Student: The target is an ABM domain-containing protein from Cyanophyceae, with this sequence: MVIELLKCKVDPDLREQYLQLDAEVWTKALAECPGFLGKEVWLNPQETSEVILVIRWATKEQWKAIPDEFLNRIEQLFLQQMGRTYKIVESAEYQVYGDRLFP

The starting binder is a nanobody, numbered sequentially along its chain: QVQLVESGGGLVQAGGSLRLSCAASGSLSNVLEVGWYRQAPGKQRELVAAILRYGATNYADSVKGRFTLSRDNAKNTVYLQMNSLKPEDTAVYYCNVGLNGEYWGQGTQVTVSS

Backbone model:
């Protein structure tokens, strides 16, 4: 399992709009992709401009097999509605270590 | 901290071509958008062309078909090929990374004579 982490900075006045549109445009589209396992959004109570997107992929190969044309189309739809009101300040990939399960 | 260096500006006759380069000190692979903006004297800075992280390009209507934006990730450099230049293209051209102009270059002057 591979984690895609995106740390975003969003105008606090537009955060609800950003979150709603992220779910309707990005999450809905990614949920149709092979290997998508889920997505959650982390909010920082002490920094209201911070939005962290955590996306779980079954394998890196499935994640990276998504065509750039598909990703570009979704991003342009999102940008058309959000404009230049947010930015990605960090993009990271993590491998999940271990196969241990807690009872 | 990302530093940007624009180059390739100069004086050119109408109908000529120039290629602008924007070299970054850090990786551009983590930014949502890399863009070229321009500002003529007494005018507001305007978007000319942008390239998104997955390769989509966006051009201002006034330059569409004449300007081509490309990225070389191995060199952390974005290029703006400007063809069929007009006197109206005269401006200082700025490279920018990140939305809303968080990181800017110093600018490079493009002057198009009639």

Tutor: Every structure and every verdict on binding here is computed rather than measured.

Student: The first mutation is L99D. In the binder's CDR3, Leu99 rests against the target's Arg84, Tyr86 and Lys87. Does L99D make a better binder?

Tutor: No, it is predicted to be no different. Asp99 touches the target's Ile88 instead, and the exchange suggests that the leucine's contacts contribute little. The starting design remains the incumbent, the best so far.

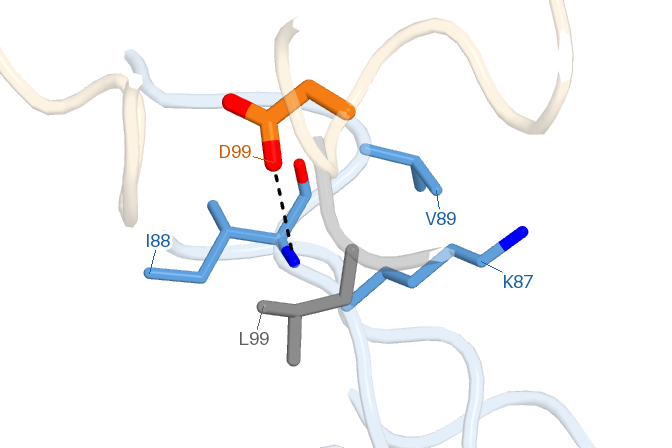
L99D near the target's Lys87, Ile88 and Val89, with the old side chain gray, the new one orange and target residues blue. The close-ups each come from a single predicted structure, whose polar contacts are dashed; a bond that most other predictions lack is treated as absent in the text.

Student: Next is N58Y in CDR2, where Asn58 has no steady contact with the target. Is binding lower or higher afterward?

Tutor: Much higher, by prediction. Tyr58 lies against the target's Leu79 and Arg84, and the pose shifts. The binder's Arg53 gains a salt bridge to the target's Glu4, while the binder's Ala56 loses hold of the target's Asn72. A broad ring suits both a leucine and an arginine's flat end, but the gain may owe as much to the new pose. This mutant becomes the incumbent.

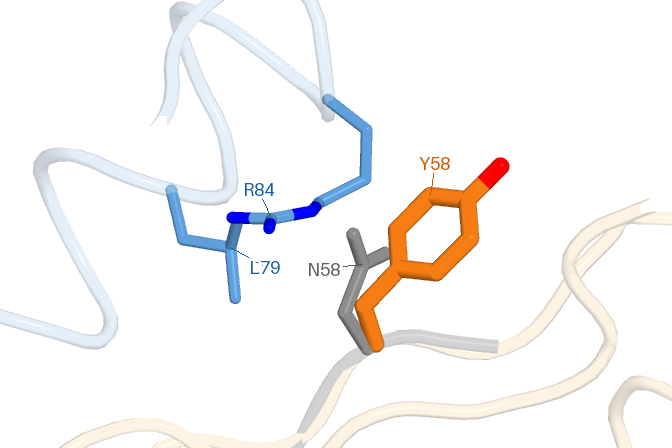
N58Y with the target's Leu79 and Arg84.

Student: Neither Val34 in CDR1 nor Gly101 in CDR3 keeps steady contact with the target. What does V34A+G101R do to the interaction?

Tutor: It tightens the modelled interaction, and both mutations carry forward. Ala34 still makes no steady contact, and Arg101 only grazes the target's Val89 and Glu90. Elsewhere, the binder's Glu33 and Asn96 engage the target's Lys87, and the binder's Arg53 backbone hydrogen-bonds to the target's Glu75, though Tyr58 leaves the target's Leu79. The benefit may be indirect, and neither mutation can claim it alone.

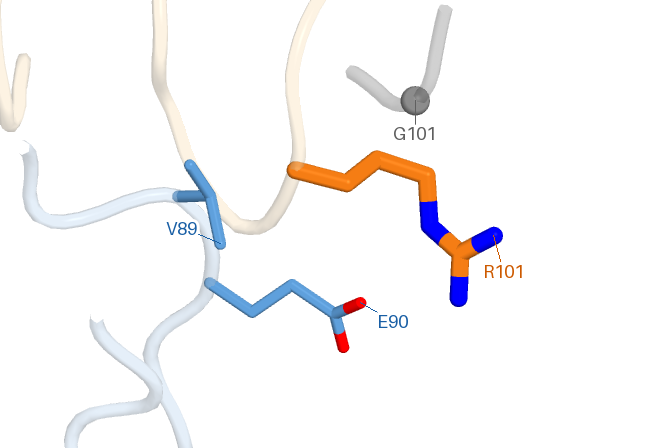
G101R with the target's Val89 and Glu90.

Student: In CDR2, Thr57 brushes the target's Leu79, and in CDR3, Asn96 hydrogen-bonds to the target's Lys87. Does T57E+N96K improve the binder?

Tutor: No, it is predicted to be far worse, and the incumbent stays. No reliable pose emerges, so the new contacts are unknown. Lys96 could repel the target's Lys87, and Glu57 could put a charge beside a greasy leucine, but both explanations are conjecture.

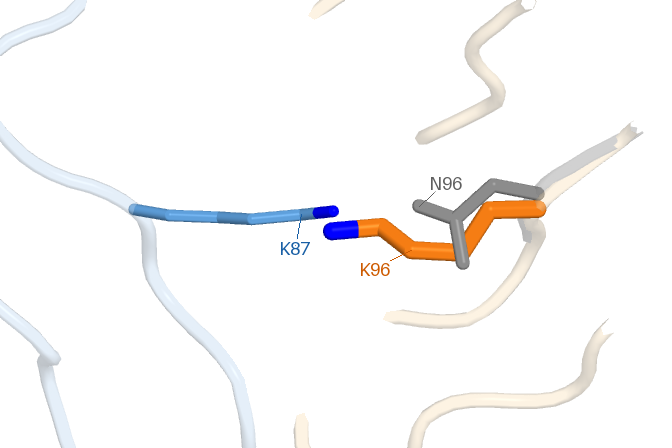
N96K, laid onto the incumbent's pose, with the target's Lys87.

Student: Within CDR2, Leu52 nestles against the target's Glu75 and Leu79, while Tyr58 leans on its Arg84. Is binding lower or higher after L52G+Y58F?

Tutor: Much lower, the prediction says, so both are dropped. Gly52 scarcely reaches the target's Glu75, and Phe58 sits on its Leu79 instead of Arg84. Removing the leucine plausibly leaves a hollow against the target's helix, although the missing tyrosine hydroxyl could also matter.

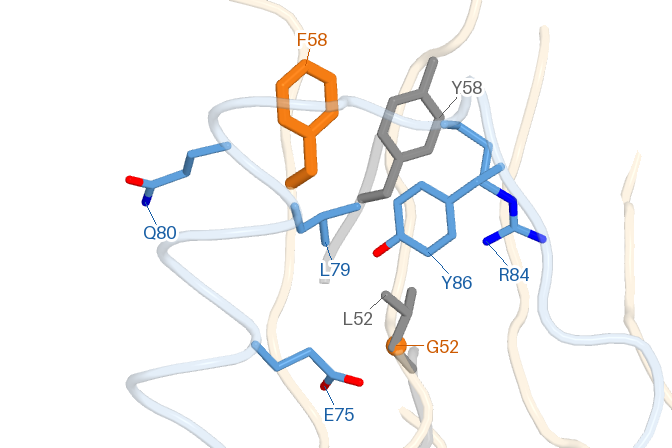
L52G+Y58F with the target's Glu75, Leu79 and Arg84 among the residues drawn.

Student: In CDR3, Gly98 has no steady partner, and Asn100 makes a backbone-to-backbone hydrogen bond with the target's Ser91. What does G98V+N100D do?

Tutor: It tightens the predicted interaction, giving a new incumbent. Val98 packs against the target's Val89, Asp100 keeps the bond to Ser91, and the binder's Glu102 adds a backbone-to-backbone bond with the target's Val89. CDR3 seems to pair more fully with this target strand. Valine favors an extended backbone and offers a nonpolar surface, which would help, but the two mutations are not tested separately.

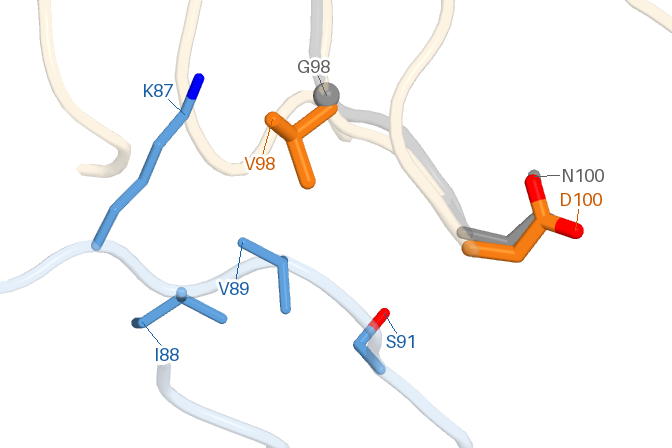
G98V+N100D with the target's Lys87, Ile88, Val89 and Ser91.

Student: Ala56 in CDR2 touches the target's Glu75 and Gln76, and its backbone hydrogen-bonds to that glutamate. Does A56N make a better binder?

Tutor: No, it is computed to be no different, and the incumbent stands. Asn56 keeps the backbone bond and adds hydrogen bonds to the target's Glu75 and the backbone of its Asn72. These may merely replace bonds to water, for little net gain.

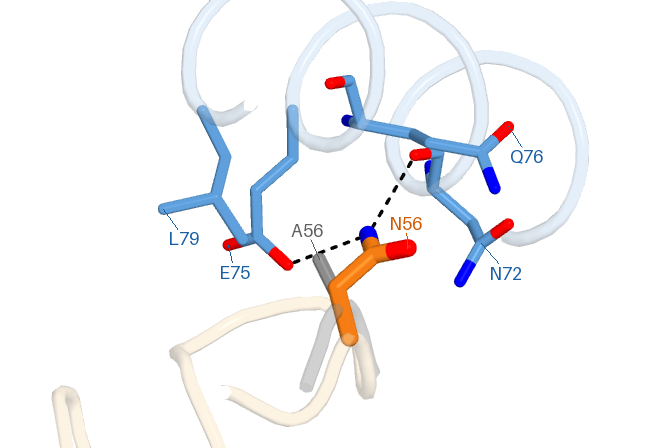
A56N with the target's Asn72, Glu75, Gln76 and Leu79.

Student: Gly55 in CDR2 and Asp100 in CDR3 bond through their backbones to the target's Glu75 and Ser91, respectively. Is binding lower or higher after G55H+D100T?

Tutor: Neither; predicted binding is essentially the same, so neither is kept. His55 and Thr100 make those same bonds. Main-chain contacts can survive very different side chains, which probably explains the tolerance.

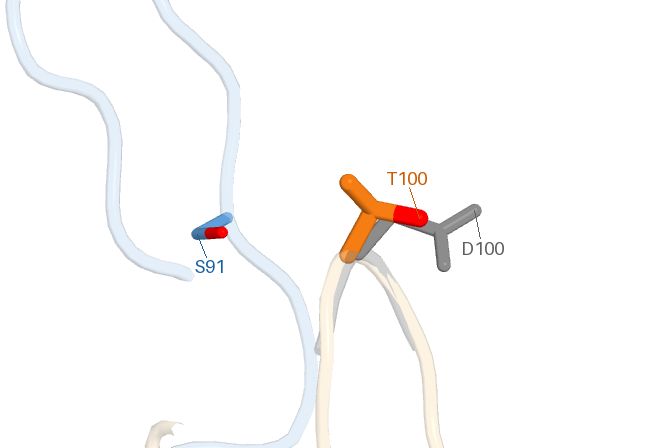
D100T with the target's Ser91.

Student: Tyr54 in CDR2 lies against the target's Trp26, Leu71, Asn72 and Glu75, with backbone bonds to the last two. Tyr58 rests on the target's Arg84. What does Y54R+Y58F do?

Tutor: It loosens the modelled interaction and is set aside. Arg54 forms a salt bridge with the target's Asp68, but loses the Trp26 and Glu75 contacts and both backbone bonds. Phe58 touches the target's Leu79 and Arg84, and the binder's Arg53 loses its bridge to the target's Glu4. A new charge pair seems poor compensation for a ring in a largely nonpolar patch, though Y58F may share the blame.

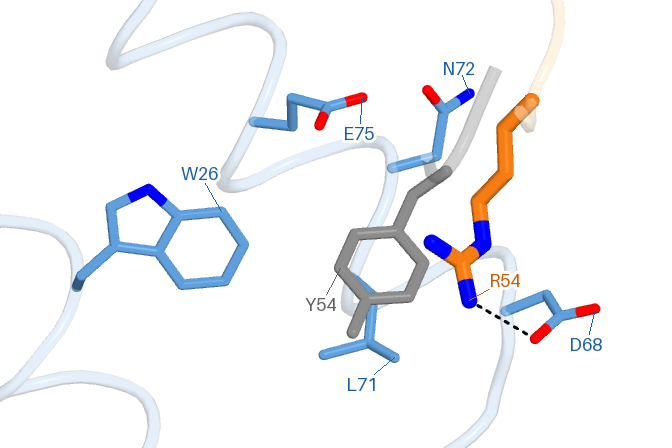
Y54R with the target's Trp26, Asp68, Leu71, Asn72 and Glu75.

Student: Back to Gly55 in CDR2, with its backbone bond to the target's Glu75. Does G55A improve the binder?

Tutor: No, the prediction is unchanged, and so is the incumbent. Ala55 preserves the bond, again suggesting that this position does not need glycine's flexibility.

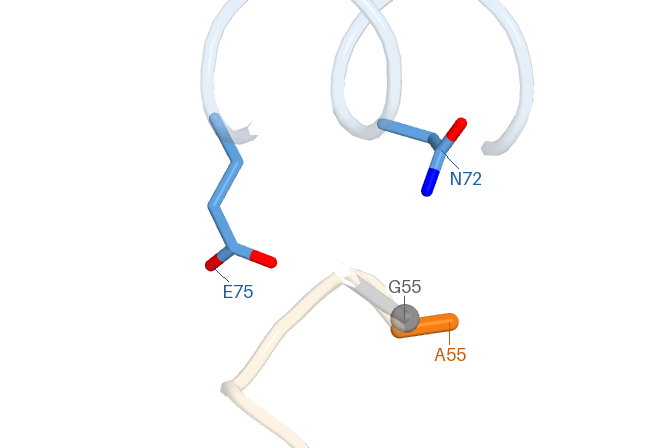
G55A with the target's Asn72 and Glu75.

Student: Leu32 in CDR1 contacts the target's Ile88 and Ser91, and Leu52 in CDR2 contacts its Glu75 and Leu79. Is binding lower or higher after L32R+L52H?

Tutor: Lower, as modelled, so both leucines stay. Arg32 keeps the old contacts, hydrogen-bonds to the target's Ser91, reaches its Leu6 and forms a salt bridge with its Glu4. His52 keeps its neighbors and hydrogen-bonds to the target's Arg84. However, the binder's Arg53 loses its own bridge to Glu4, and Leu99 loses its backbone bond to the target's Ser91. The polar histidine may suit the target's Leu79 poorly, but this pair cannot establish that.

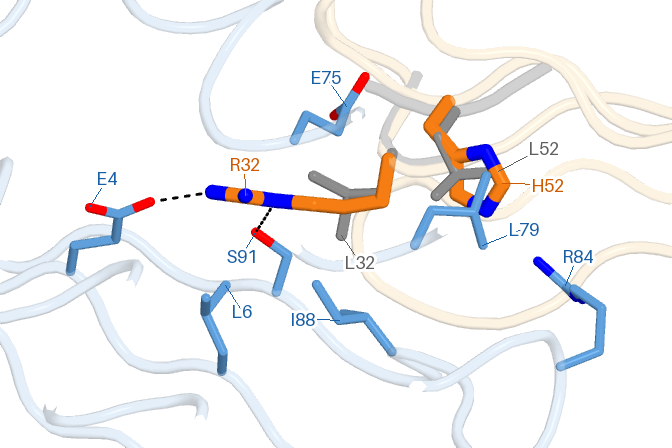
L32R+L52H with target residues including Glu4, Leu79, Arg84 and Ser91.

Student: With Leu32 again on the target's Ile88 and Ser91, what does L32F alone do?

Tutor: Nothing notable; the predicted interaction holds, and the incumbent stays. Phe32 keeps both contacts and extends to the target's Leu6. There appears to be room for a larger side chain, but little reward for it.

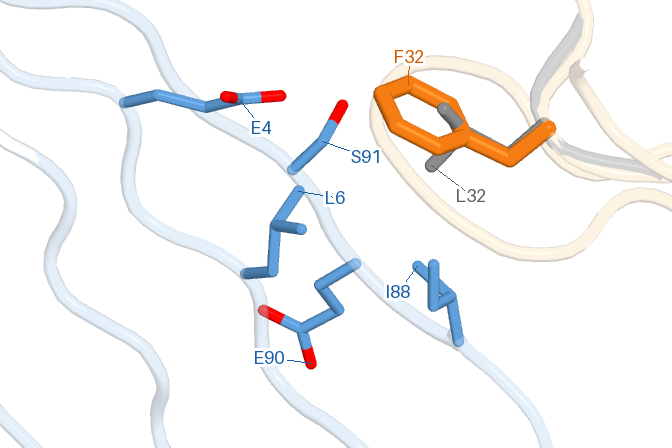
L32F with the target's Leu6, Ile88 and Ser91 among the residues drawn.

Student: Now L32R+A56T, replacing that same leucine and the alanine beside the target's Glu75 and Gln76. Is this a better binder?

Tutor: No, it is expected to bind about equally well, and is not adopted. Arg32 again bridges to the target's Glu4 while the binder's Arg53 lets go, so one salt bridge replaces another. Thr56 adds hydrogen bonds to the target's Asn72 and Glu75 and touches its Leu79. Since Arg32 is tolerated here, L52H becomes the likelier cause of the earlier loss, unless Thr56 is compensating.

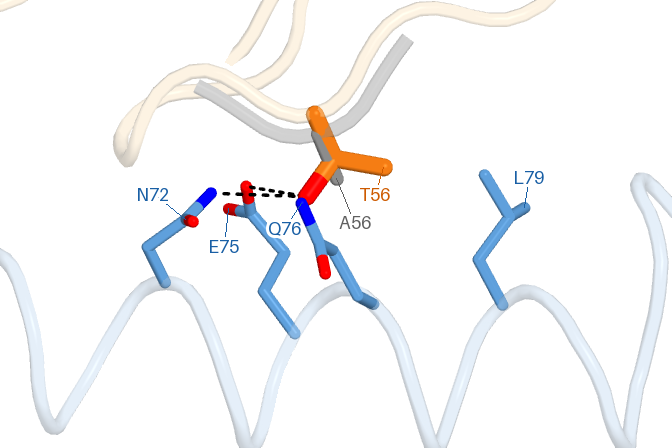
A56T with the target's Asn72, Glu75, Gln76 and Leu79.

Student: Tyr54 occupies the patch around the target's Trp26 and Leu71, while Arg101 only skims its Val89 and Glu90. Is binding lower or higher after Y54F+R101S?

Tutor: Neither; it is predicted to be essentially the same, leaving the incumbent in place. Phe54 still packs against the target's Trp26, Leu71 and Glu75 and retains both backbone bonds. Ser101 is as peripheral as the arginine. I infer that the ring at 54 matters more than its hydroxyl, and that the charge at 101 is dispensable.

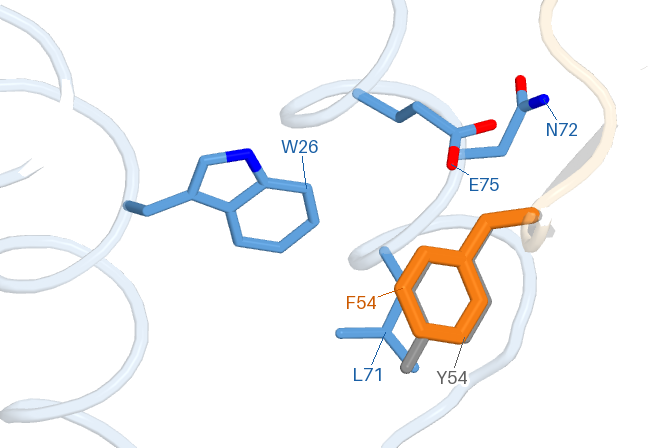
Y54F with the target's Trp26, Leu71, Asn72 and Glu75.

Student: Ala56 sits by the target's Glu75 and Gln76, and Tyr58 by its Arg84. What does A56T+Y58S do?

Tutor: Nothing notable; the computed interaction holds, and neither mutation carries forward. Thr56 again hydrogen-bonds to the target's Asn72 and Glu75, and Ser58 still touches its Arg84. The binder's framework Tyr37 gains a hydrogen bond to that arginine, and its Glu33 forms a salt bridge with the target's Lys87. These may offset the lost ring, which is apparently not essential in this setting despite the large gain from N58Y.

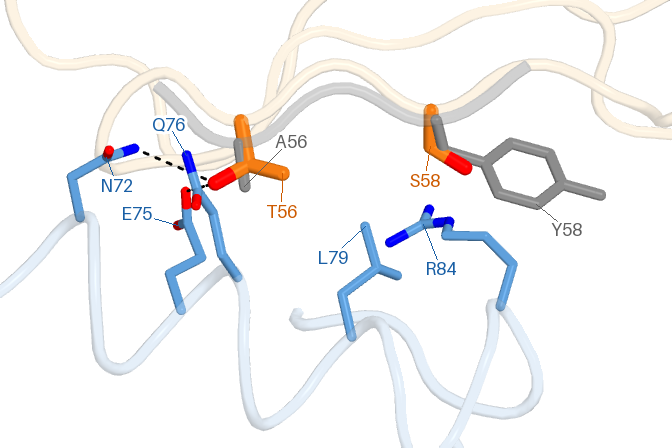
A56T+Y58S with the target's Asn72, Glu75, Gln76, Leu79 and Arg84.

Student: Leu99 in CDR3 now contacts the target through a backbone bond to Ser91. Does L99I make a better binder?

Tutor: No, the prediction shows no real difference, so Leu99 stays. Ile99 keeps the bond, consistent with a position that contributes mainly its backbone.

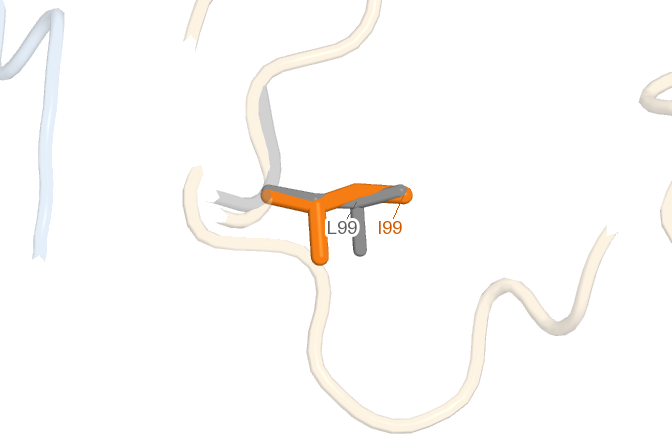
L99I, with no target residue close enough to be drawn.

Student: Which design is best overall?

Tutor: The one carrying V34A, N58Y, G98V, N100D and G101R. It has a confidently modelled interface and is predicted to bind far better than the start. Its sequence is: QVQLVESGGGLVQAGGSLRLSCAASGSLSNVLEAGWYRQAPGKQRELVAAILRYGATYYADSVKGRFTLSRDNAKNTVYLQMNSLKPEDTAVYYCNVVLDREYWGQGTQVTVSS

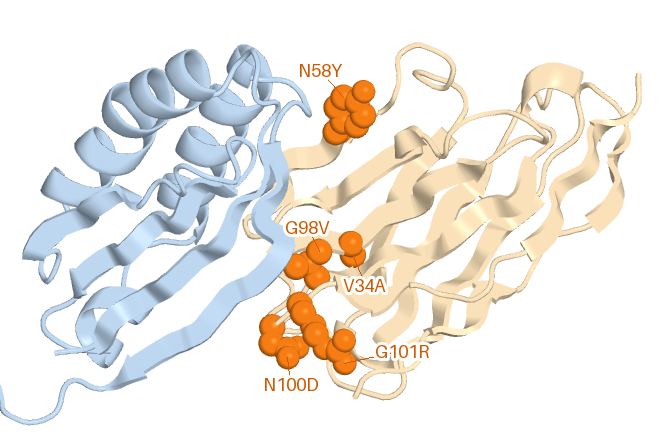
The whole final complex, with the target pale blue, the binder pale orange and side chains that differ from the start as orange spheres.

Student: So what does this target want from a binder?

Tutor: The predictions favor CDR2 against the target's helical surface and CDR3 along its strand. In CDR2, they favor an aromatic residue at 54 against the target's Trp26 and Leu71, leucine at 52 against its Leu79, and backbone bonds from positions 53 to 56 to its Glu75. Tyrosine at 58, by the target's Arg84, brings a large predicted gain, though serine passes alongside Thr56.

In CDR3, they favor valine at 98 against the target's Val89, with backbone bonds from 99, 100 and 102 to its Ser91 and Val89. Complementary polar groups complete the modelled interface: the binder's Glu33 pairs with the target's Arg84, Arg53 with the target's Glu4, and Tyr37, Asn96 and Glu102 with the target's Lys87.

Binder positions 32, 55, 56 and 99 to 101 tolerate the substitutions tried, and extra hydrogen bonds at 56 bring no predicted gain. The predictions argue against glycine or histidine at 52, arginine at 54, phenylalanine at 58, and Glu57 with Lys96, though each of those warnings comes from paired mutations.